# Side-chain replacements in an antibody Fv directed at peptidase M15

The target was a bacterial peptidase M15, or one domain of it: MQLEHFSLDEFKCKHCGKVLMKEEFLSMLDKARDLADVPFVITSGYRCEKHNRNVGGTPNSSHIKGYAADIATRNSADRFKIVFGLIMAGFRRIGIGEDFVHVDNDPEKPSGVVWTYYKKKK

The starting design was an antibody Fv: VH: EVHLVESGGGLVQPGRSLRLSCAASGFTFSSSYMHWVRQAPGKGLEWVSDISSRGSYTGYADSVKGRFTVSRDNAKNSLYLQMNSLRGEDTAIYYCAKFGFKDTSNGPTPELVWGQGTTVTVSS VL: DIQMTQSPILLSASVGDRVTITCRASQSIEFLLNWYQQRTNGSPRLLIYAASFLASGVPSRFSGSGSGTDFTLTINSLQPDDEADYYCQQINYQIGWTFGAGTRLEIK

This is the structural model for those sequences.
Amino acid sequence: MQLEHFSLDEFKCKHCGKVLMKEEFLSMLDKARDLADVPFVITSGYRCEKHNRNVGGTPNSSHIKGYAADIATRNSADRFKIVFGLIMAGFRRIGIGEDFVHVDNDPEKPSGVVWTYYKKKK
Amino acid sequence: EVHLVESGGGLVQPGRSLRLSCAASGFTFSSSYMHWVRQAPGKGLEWVSDISSRGSYTGYADSVKGRFTVSRDNAKNSLYLQMNSLRGEDTAIYYCAKFGFKDTSNGPTPELVWGQGTTVTVSS
Amino acid sequence: DIQMTQSPILLSASVGDRVTITCRASQSIEFLLNWYQQRTNGSPRLLIYAASFLASGVPSRFSGSGSGTDFTLTINSLQPDDEADYYCQQINYQIGWTFGAGTRLEIK
């Protein structure tokens, strides 16, 4: 599989080194990158079960299934372009972190959602 | 500033071929999603084709699938449309267009920037 | 392909009027719709993106609304320079980009 903007190595699990990504997800992300017109720096792609537990992921994480990636964000303008490009490309599951955007096309999860990863304040 | 110049139009008989070119300047062409849009005389706009920044992904309107081929040469900052088996209904002004974001003081704004067009007339 | 149906095809109005142009998609495109203005002998100009956001440099008398399948472009206090053709465009990349057939706005 040839991608315009990514090497598969960018999506490897940091623990086991495997890249068990769904091709449809990667193709859609590649198009989203093109539409967003800003670099996507992948901070997390495929996660094996052990790595997913180590980083606090849930057992049904879309990262385990190869349907997800986390994209670093540097500022609000880049975040806007990233999110807009993702939506234009057809993504409908987007999570907003302080310095990253999570995206997935997991068919087993609800579509049409944007959520945040911010912790509750005390 | 963004500048797009189409060329290669002309009068051609049905069944023949033409190749349109679009010369681009004022932006990073190799990072840009490009489009062909046409407008028949007295009619509205019709999207014809698009192509990703490195050419891996192409799309075509149903009216032109199998007859038209979009391509690009990023070293020459040029977009092309090969039009085969031309028909009378392909008579139009053909525009190339760039999708992207314009940075403004209020944040980025999507834009589609157009060339001046090149006229294709398909007639006996 | 998605069909984009605009109405009216022709609209005649006077300076100062409020006019509304509608666009209907054959299936949901959510908010992924642009509006363009094309003056005689001119290239199209983006007016509204993502259904409701004004493009840079567009006067505030233009506004857009809608989501799903039904969208409107509204021009408040019509000016002579607003005489043009107006087009909607869906911008969902997965289903291809499609324009409406257009609305001709004439100033009396």
């Amino acid at each position: 599989m040839q991608l315009e903007h990514f090497s598969l190595d960018e999506f490897k699990c940091k623990h086991c080194g495997k890249v068990l990504m769904k091709e449809e997800f990667l193709s859609m992300l590649d198009k989203a990158r093109d539409l967003a017109d800003v670099p996507f720096v992948i901070t997390s792609g495929y996660r094996c079960e052990k790595h997913n537990r180590n980083v606090g992921g849930t057992p049904n994480s879309s990262h385990i299934k190869g349907y997800a990636a986390d994209i670093a964000t540097r500022n609000s303008a880049d975040r806007f372009k990233i999110v807009f490009g993702l939506i234009m490309a057809g993504f409908r599951r987007i999570g907003i972190g302080e310095d990253f955007v999570h995206v997935d096309n997991d068919p087993e999860k609800p579509s049409g959602v944007v959520w945040t990863y911010y912790k509750k304040k005390k | 500033e963004v500048h797009l110049v189409e060329s290669g139009g002309g009068l051609v008989q049905p069944g023949r071929s033409l190749r349109l070119s679009c010369a681009a300047s004022g932006f990073t062409f190799s990072s840009s999603y490009m489009h062909w849009v046409r407008q028949a005389p007295g009619k509205g706009l019709e999207w014809v084709s698009d192509i990703s920044s490195r050419g891996s992904y192409t799309g075509y309107a149903d009216s032109v699938k199998g007859r038209f081929t979009v391509s690009r040469d990023n070293a020459k900052n040029s977009l092309y449309l090969q039009m085969n088996s031309l028909r009378g209904e392909d008579t139009a002004i053909y525009y190339c267009a760039k999708f992207g974001f314009k940075d403004t003081s209020n944040g980025p704004t999507p834009e589609l920037v157009w060339g001046q067009g090149t006229t294709v007339t398909v007639s006996s | 392909d998605i069909q984009m149906t605009q109405s009216p095809i022709l609209l005649s109005a006077s300076v100062g009027d409020r006019v509304t142009i509608t666009c209907r998609a054959s299936q949901s495109i959510e908010f992924l719709l642009n509006w363009y203005q094309q003056r005689t002998n001119g290239s199209p100009r983006l007016l509204i993106y993502a259904a409701s956001f004004l493009a840079s440099g567009v006067p505030s008398r233009f506004s857009g609304s809608g989501s799903g399948t039904d969208f409107t472009l509204t021009i408040n206090s019509l000016q002579p320079d607003d005489e043009a053709d107006y087009y909607c465009q869906q911008i969902n990349y997965q289903i291809g980009w499609t324009f409406g057939a257009g609305t001709r706005l004439e100033i009396k």

The site was largely helical. Target Leu35, Phe80, Phe84, Ile87 and Met88 offered a hydrophobic surface, accompanied by the charged Asp30, Lys31, Asp34 and Lys81. Target loops supplied Glu4, which met CDR-H2, and Arg92, which met CDR-L1.

Residues are numbered sequentially along each chain, not by an antibody convention. All structures were computer models, and the effects on binding were predicted from them rather than measured. Each variant was made from, and compared with, the best design so far.

## VH p.Pro108Gln + VL p.Ile91Val

This pair was predicted to diminish binding greatly. VH Pro108 had rested against target Ala77, Phe80 and Lys81. Glutamine hydrogen-bonded to Lys81 and the Ala77 backbone but left Phe80, and the salt bridge from VH Asp103 to Lys81 disappeared. VL Val91 met target Met88, while VH Phe99 lost it. The new polar bonds may not have repaid these losses, and the starting design was retained.

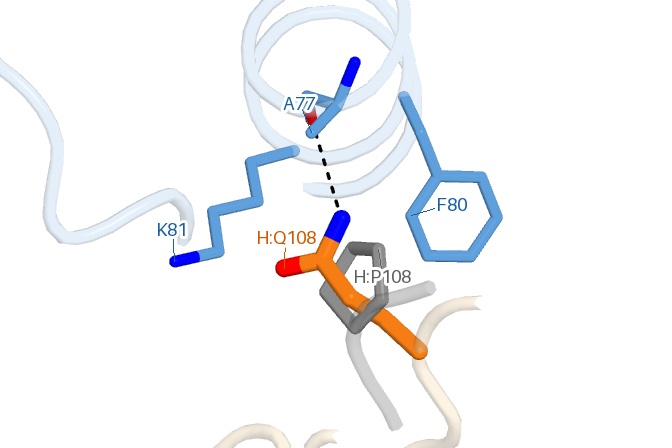
VH p.Pro108Gln is shown with the old side chain in gray, the new one in orange, and target Ala77, Phe80 and Lys81 in blue. Only one of the repeated predictions is pictured each time, with dashes for its possible hydrogen bonds; the discussion ignores those that don't recur across predictions.

## VH p.Gly55Asp + VH p.Phe101Gly + VH p.Asp103Tyr

The replacements were predicted to be severely damaging, and the variant could not be placed reliably on the target. Originally, the VH Gly55 backbone had bonded to target Glu4, VH Phe101 had contacted target Ala36, Phe80, Lys81 and Phe84, and VH Asp103 had paired with Lys81. Removing the ring, removing the salt bridge or putting an acid near Glu4 could each have contributed.

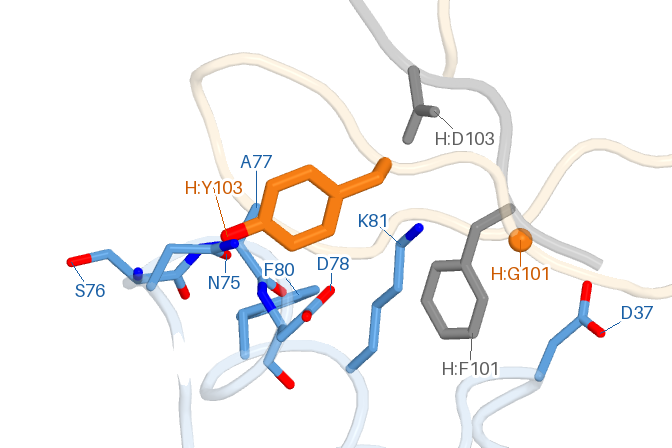
VH p.Phe101Gly + VH p.Asp103Tyr are laid onto the earlier pose near target Ala77, Phe80 and Lys81.

## VH p.Tyr33Trp + VH p.Tyr57Phe + VL p.Asn92Arg

Predicted binding diminished sharply, and no dependable pose emerged. VH Tyr33 had lain against target Asp34 and Leu35, where tryptophan might have been too bulky. Phenylalanine lacked the hydroxyl through which VH Tyr57 had bonded to target Asp30. VL Asn92 had grazed target Arg92, so arginine there risked repulsion.

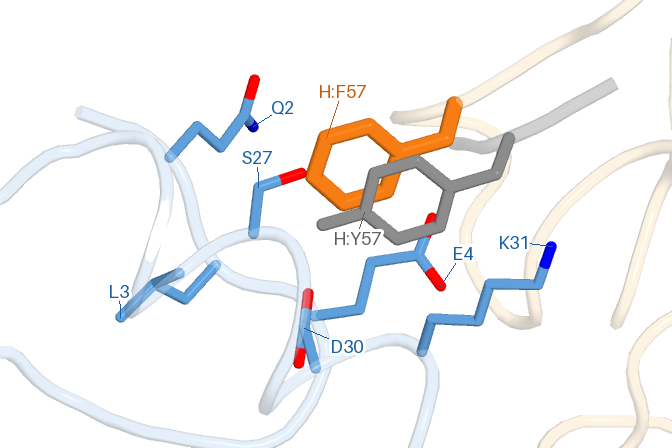
VH p.Tyr57Phe appears with target Glu4, Ser27, Asp30 and Lys31.

## VH p.Ser53Gly + VL p.Ile91Thr

These smaller residues were predicted to be highly damaging. The VH Ser53 side chain had hydrogen-bonded to target Glu4, His5 and Asp34, whereas glycine offered only backbone bonds to Glu4 and Asp34. VL Thr91 contacted target Met88, but VH Phe99 and VL Trp97 no longer did. Both the missing serine hydroxyl and a polar group beside methionine were plausible costs.

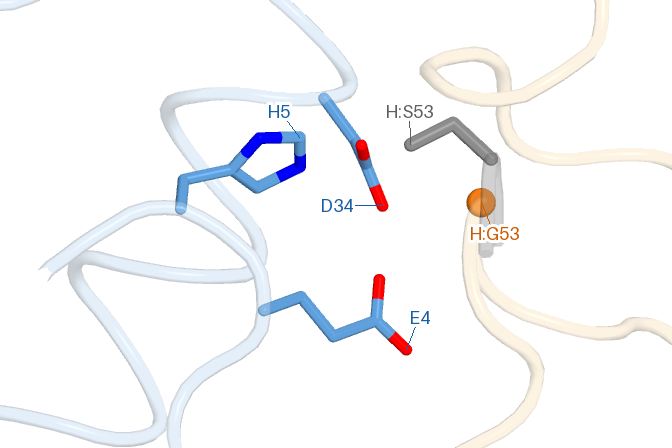
VH p.Ser53Gly is drawn beside target Glu4, His5 and Asp34.

## VL p.Asn92Asp + VL p.Tyr93Leu

This CDR-L3 pair was predicted to boost binding, and both replacements were carried forward. Where VL Asn92 had only brushed target Arg92, aspartate formed a salt bridge. VL Leu93 preserved the tyrosine's contacts with target Lys31 and Leu35 and its backbone bond to Met88. The charge pairing was the likelier source of the gain, although it was not tested alone and packing also shifted elsewhere.

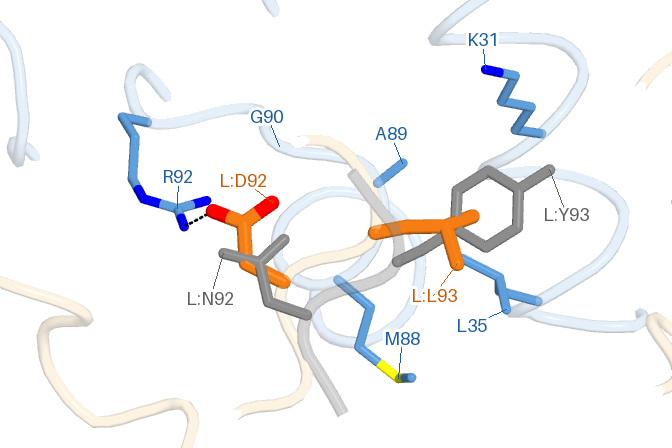
VL p.Asn92Asp + VL p.Tyr93Leu are shown with target Lys31, Leu35, Met88 and Arg92.

## VH p.Tyr33Thr + VH p.Pro108Glu

The combination was predicted to diminish binding steeply, leaving the pose uncertain. Threonine was probably too short to cover target Lys31, Asp34 and Leu35 as VH Tyr33 had. Glutamate replaced the rigid, nonpolar ring of VH Pro108 near target Phe80; the earlier glutamine variant also suggested that a flexible polar chain fitted poorly there.

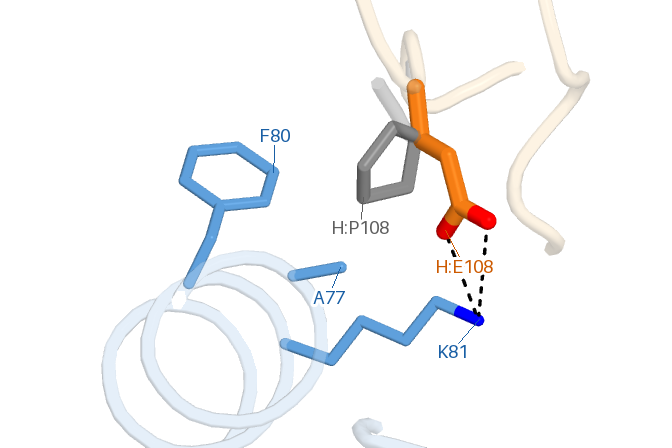
VH p.Pro108Glu appears beside target Ala77, Phe80 and Lys81.

## VH p.Ser56Arg + VH p.Asn106Glu + VL p.Leu93Tyr

Together these were predicted to be damaging, and the variant was set aside. VH Arg56 traded the serine's side-chain bond to target Glu4 for one to the Gln2 backbone. VL Tyr93 lay against target Leu35 and Met88 instead of Lys31 and Leu35, and VL Gln94 lost target Met28. VH residue 106 made no stable contact in either form. The contacts did not clearly explain the decline.

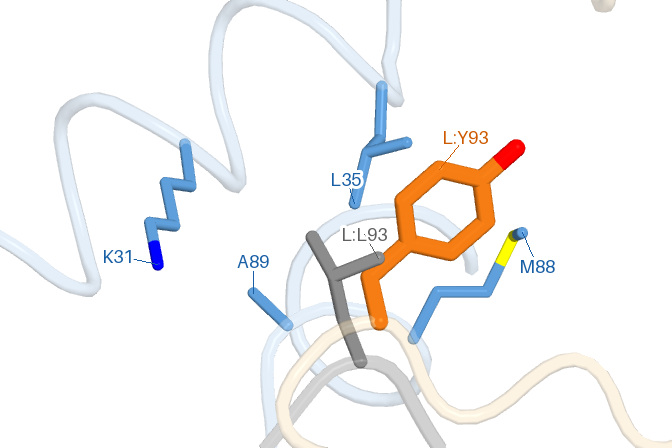
VL p.Leu93Tyr is drawn with target Lys31, Leu35, Met88 and Ala89.

## VH p.Ser56Arg + VL p.Ile91Tyr + VL p.Leu93Tyr

This set was predicted to boost binding greatly, and the variant became the best design so far. VL Ile91 had packed against target Met88 alone, whereas tyrosine spanned Phe84 and Met88. VH Arg56 and VL Tyr93 made the same contacts as in the preceding variant.

The comparison pointed to VL Tyr91, since an aromatic ring suits both phenylalanine and methionine neighbors. That remained an inference, because the preceding variant had also carried VH Glu106.

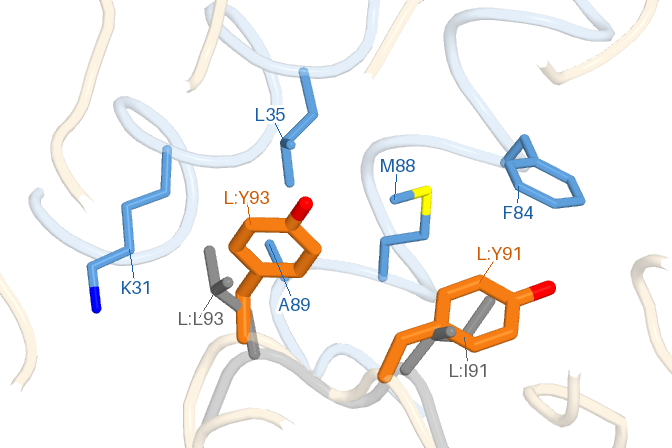
VL p.Ile91Tyr + VL p.Leu93Tyr appear with target Lys31, Leu35, Phe84 and Met88.

## VH p.Gly55His + VL p.Tyr93Thr

The pair was predicted to be strongly damaging. VL Thr93 kept target Leu35 and added a bond to the Met88 backbone, but lost the tyrosine's packing against Met88. VH His55 retained the backbone bond to target Glu4. Reduced hydrophobic cover, or strain from replacing a loop glycine, might have been responsible.

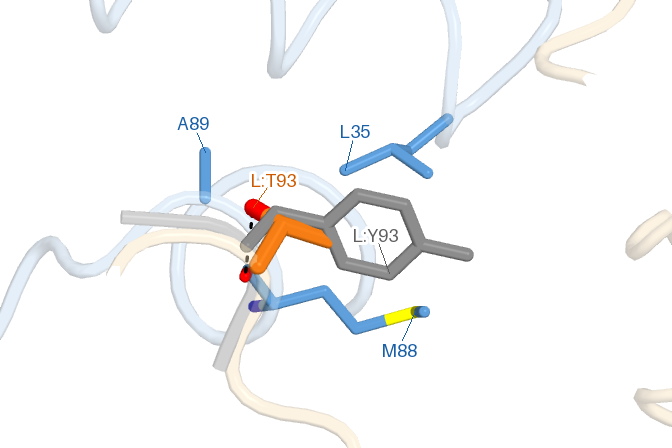
VL p.Tyr93Thr is shown near target Leu35, Met88 and Ala89.

## VH p.Ser52Tyr + VH p.Arg54Lys + VL p.Gln94Tyr

Binding was predicted to diminish greatly. VH Tyr52 gave up the serine's hydrogen bond to target Glu4 and leaned on Lys31 and Asp34, while VH Lys54 lost the arginine's bond to the Glu4 backbone. VL Gln94 had contacted target Met28 and bonded to Lys31; tyrosine merely skimmed Met28 and Gly90. New contacts apparently did not compensate for the thinner polar network.

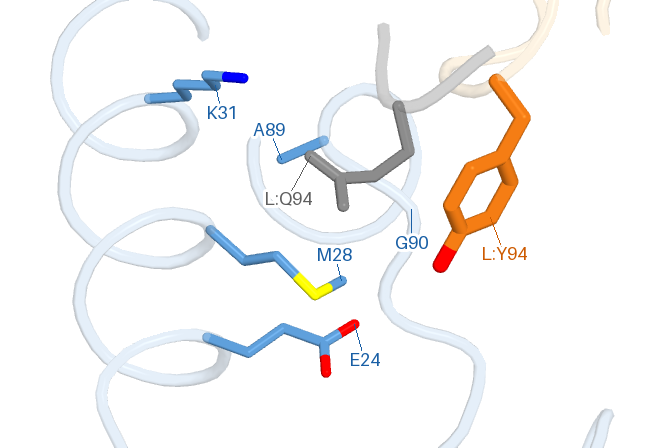
VL p.Gln94Tyr is drawn with target Met28, Lys31 and Gly90.

## VH p.Tyr57Phe + VL p.Asp92Ser

These modest chemical changes were predicted to be severely damaging, with no trustworthy pose. They removed the hydroxyl that had bonded to target Asp30 and the charge that had paired with target Arg92. Both variants containing VH Phe57 fared badly, but both also altered VL residue 92, so the effects could not be separated.

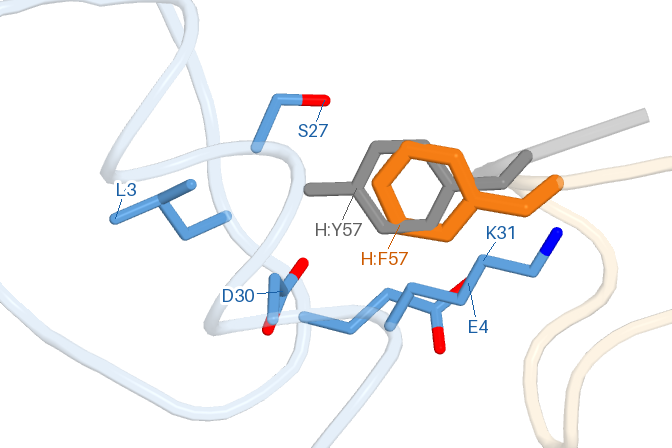
VH p.Tyr57Phe is shown among target Glu4, Ser27, Asp30 and Lys31.

## VH p.Arg56Ser + VL p.Glu30Asp + VL p.Tyr91Asn

This combination was predicted to diminish binding sharply. VH Ser56 exchanged the bond to target Gln2 for its former bond to Glu4, and VL Asp30 gained a salt bridge to target Arg92. VL Asn91, however, lost target Phe84 and scarcely reached Met88, which probably outweighed those polar gains.

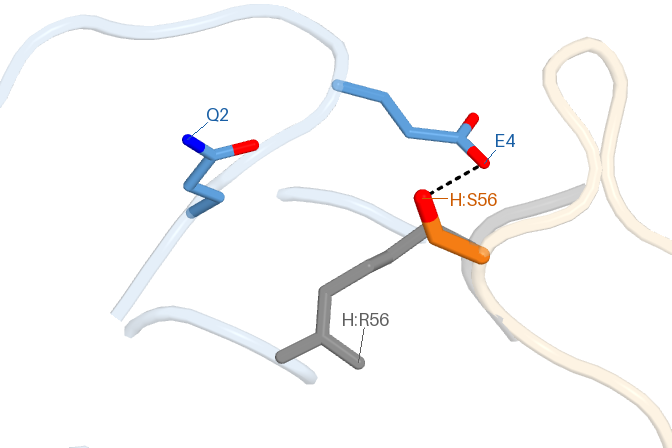
VH p.Arg56Ser appears with target Gln2 and Glu4.

## VH p.Pro110Val + VL p.Tyr91Asn

A heavily damaging effect was predicted. VH Pro110 had contacted target Phe80 and Phe84, but valine kept only Phe84. VL Asn91 again left target Phe84 and hardly met Met88. The result fitted a need to cover this hydrophobic surface, without showing which loss mattered more.

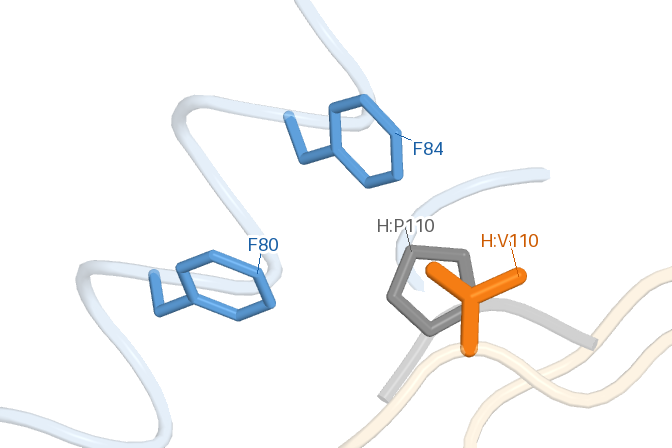
VH p.Pro110Val is drawn beside target Phe80 and Phe84.

## VL p.Asp92Asn + VL p.Tyr93Trp

The replacements were predicted to diminish binding greatly. Neutral VL Asn92 lost the salt bridge to target Arg92. VL Trp93 kept the backbone bond to target Met88, but its packing moved from Leu35 and Met88 to Lys31 and Ala89. Either the lost charge or the displaced ring could have explained the decline.

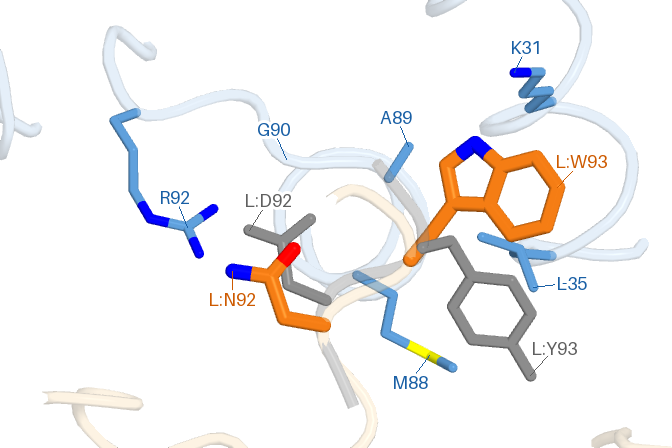
VL p.Asp92Asn + VL p.Tyr93Trp are shown with target Lys31, Leu35, Met88, Ala89 and Arg92.

## The resulting design and the target's preferences

The best design overall carried VH p.Ser56Arg + VL p.Ile91Tyr + VL p.Asn92Asp: VH: EVHLVESGGGLVQPGRSLRLSCAASGFTFSSSYMHWVRQAPGKGLEWVSDISSRGRYTGYADSVKGRFTVSRDNAKNSLYLQMNSLRGEDTAIYYCAKFGFKDTSNGPTPELVWGQGTTVTVSS VL: DIQMTQSPILLSASVGDRVTITCRASQSIEFLLNWYQQRTNGSPRLLIYAASFLASGVPSRFSGSGSGTDFTLTINSLQPDDEADYYCQQYDYQIGWTFGAGTRLEIK

Its interface was modelled with confidence, and its replacements were together predicted to boost binding greatly over the start. VL residue 93 had returned to tyrosine.

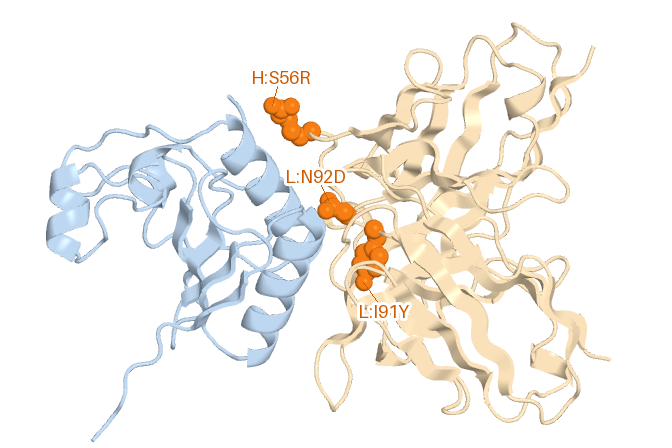
The whole final complex is shown with the target in pale blue, the binder in pale orange, and side chains differing from the start as orange spheres.

Because every variant combined replacements, preferences at single positions were inferred. In CDR-L3, the predictions favored an aromatic ring at VL 91 across target Phe84 and Met88, an acid at VL 92 facing target Arg92, and tyrosine or leucine at VL 93 against target Leu35. In CDR-H3, they favored keeping nonpolar VH Phe101, Pro108 and Pro110 around target Phe80 and Phe84, with VH Asp103 opposite Lys81.

On the more polar side, they favored VH Tyr33 over target Asp34 and Leu35, small VH Ser52, Ser53 and Gly55 alongside VH Arg54 near target Glu4 and Asp34, and the VH Tyr57 hydroxyl toward target Asp30. They disfavored shrinking the hydrophobic side chains or making them polar, removing the charge at VL 92, and stripping hydrogen-bonding groups from CDR-H2.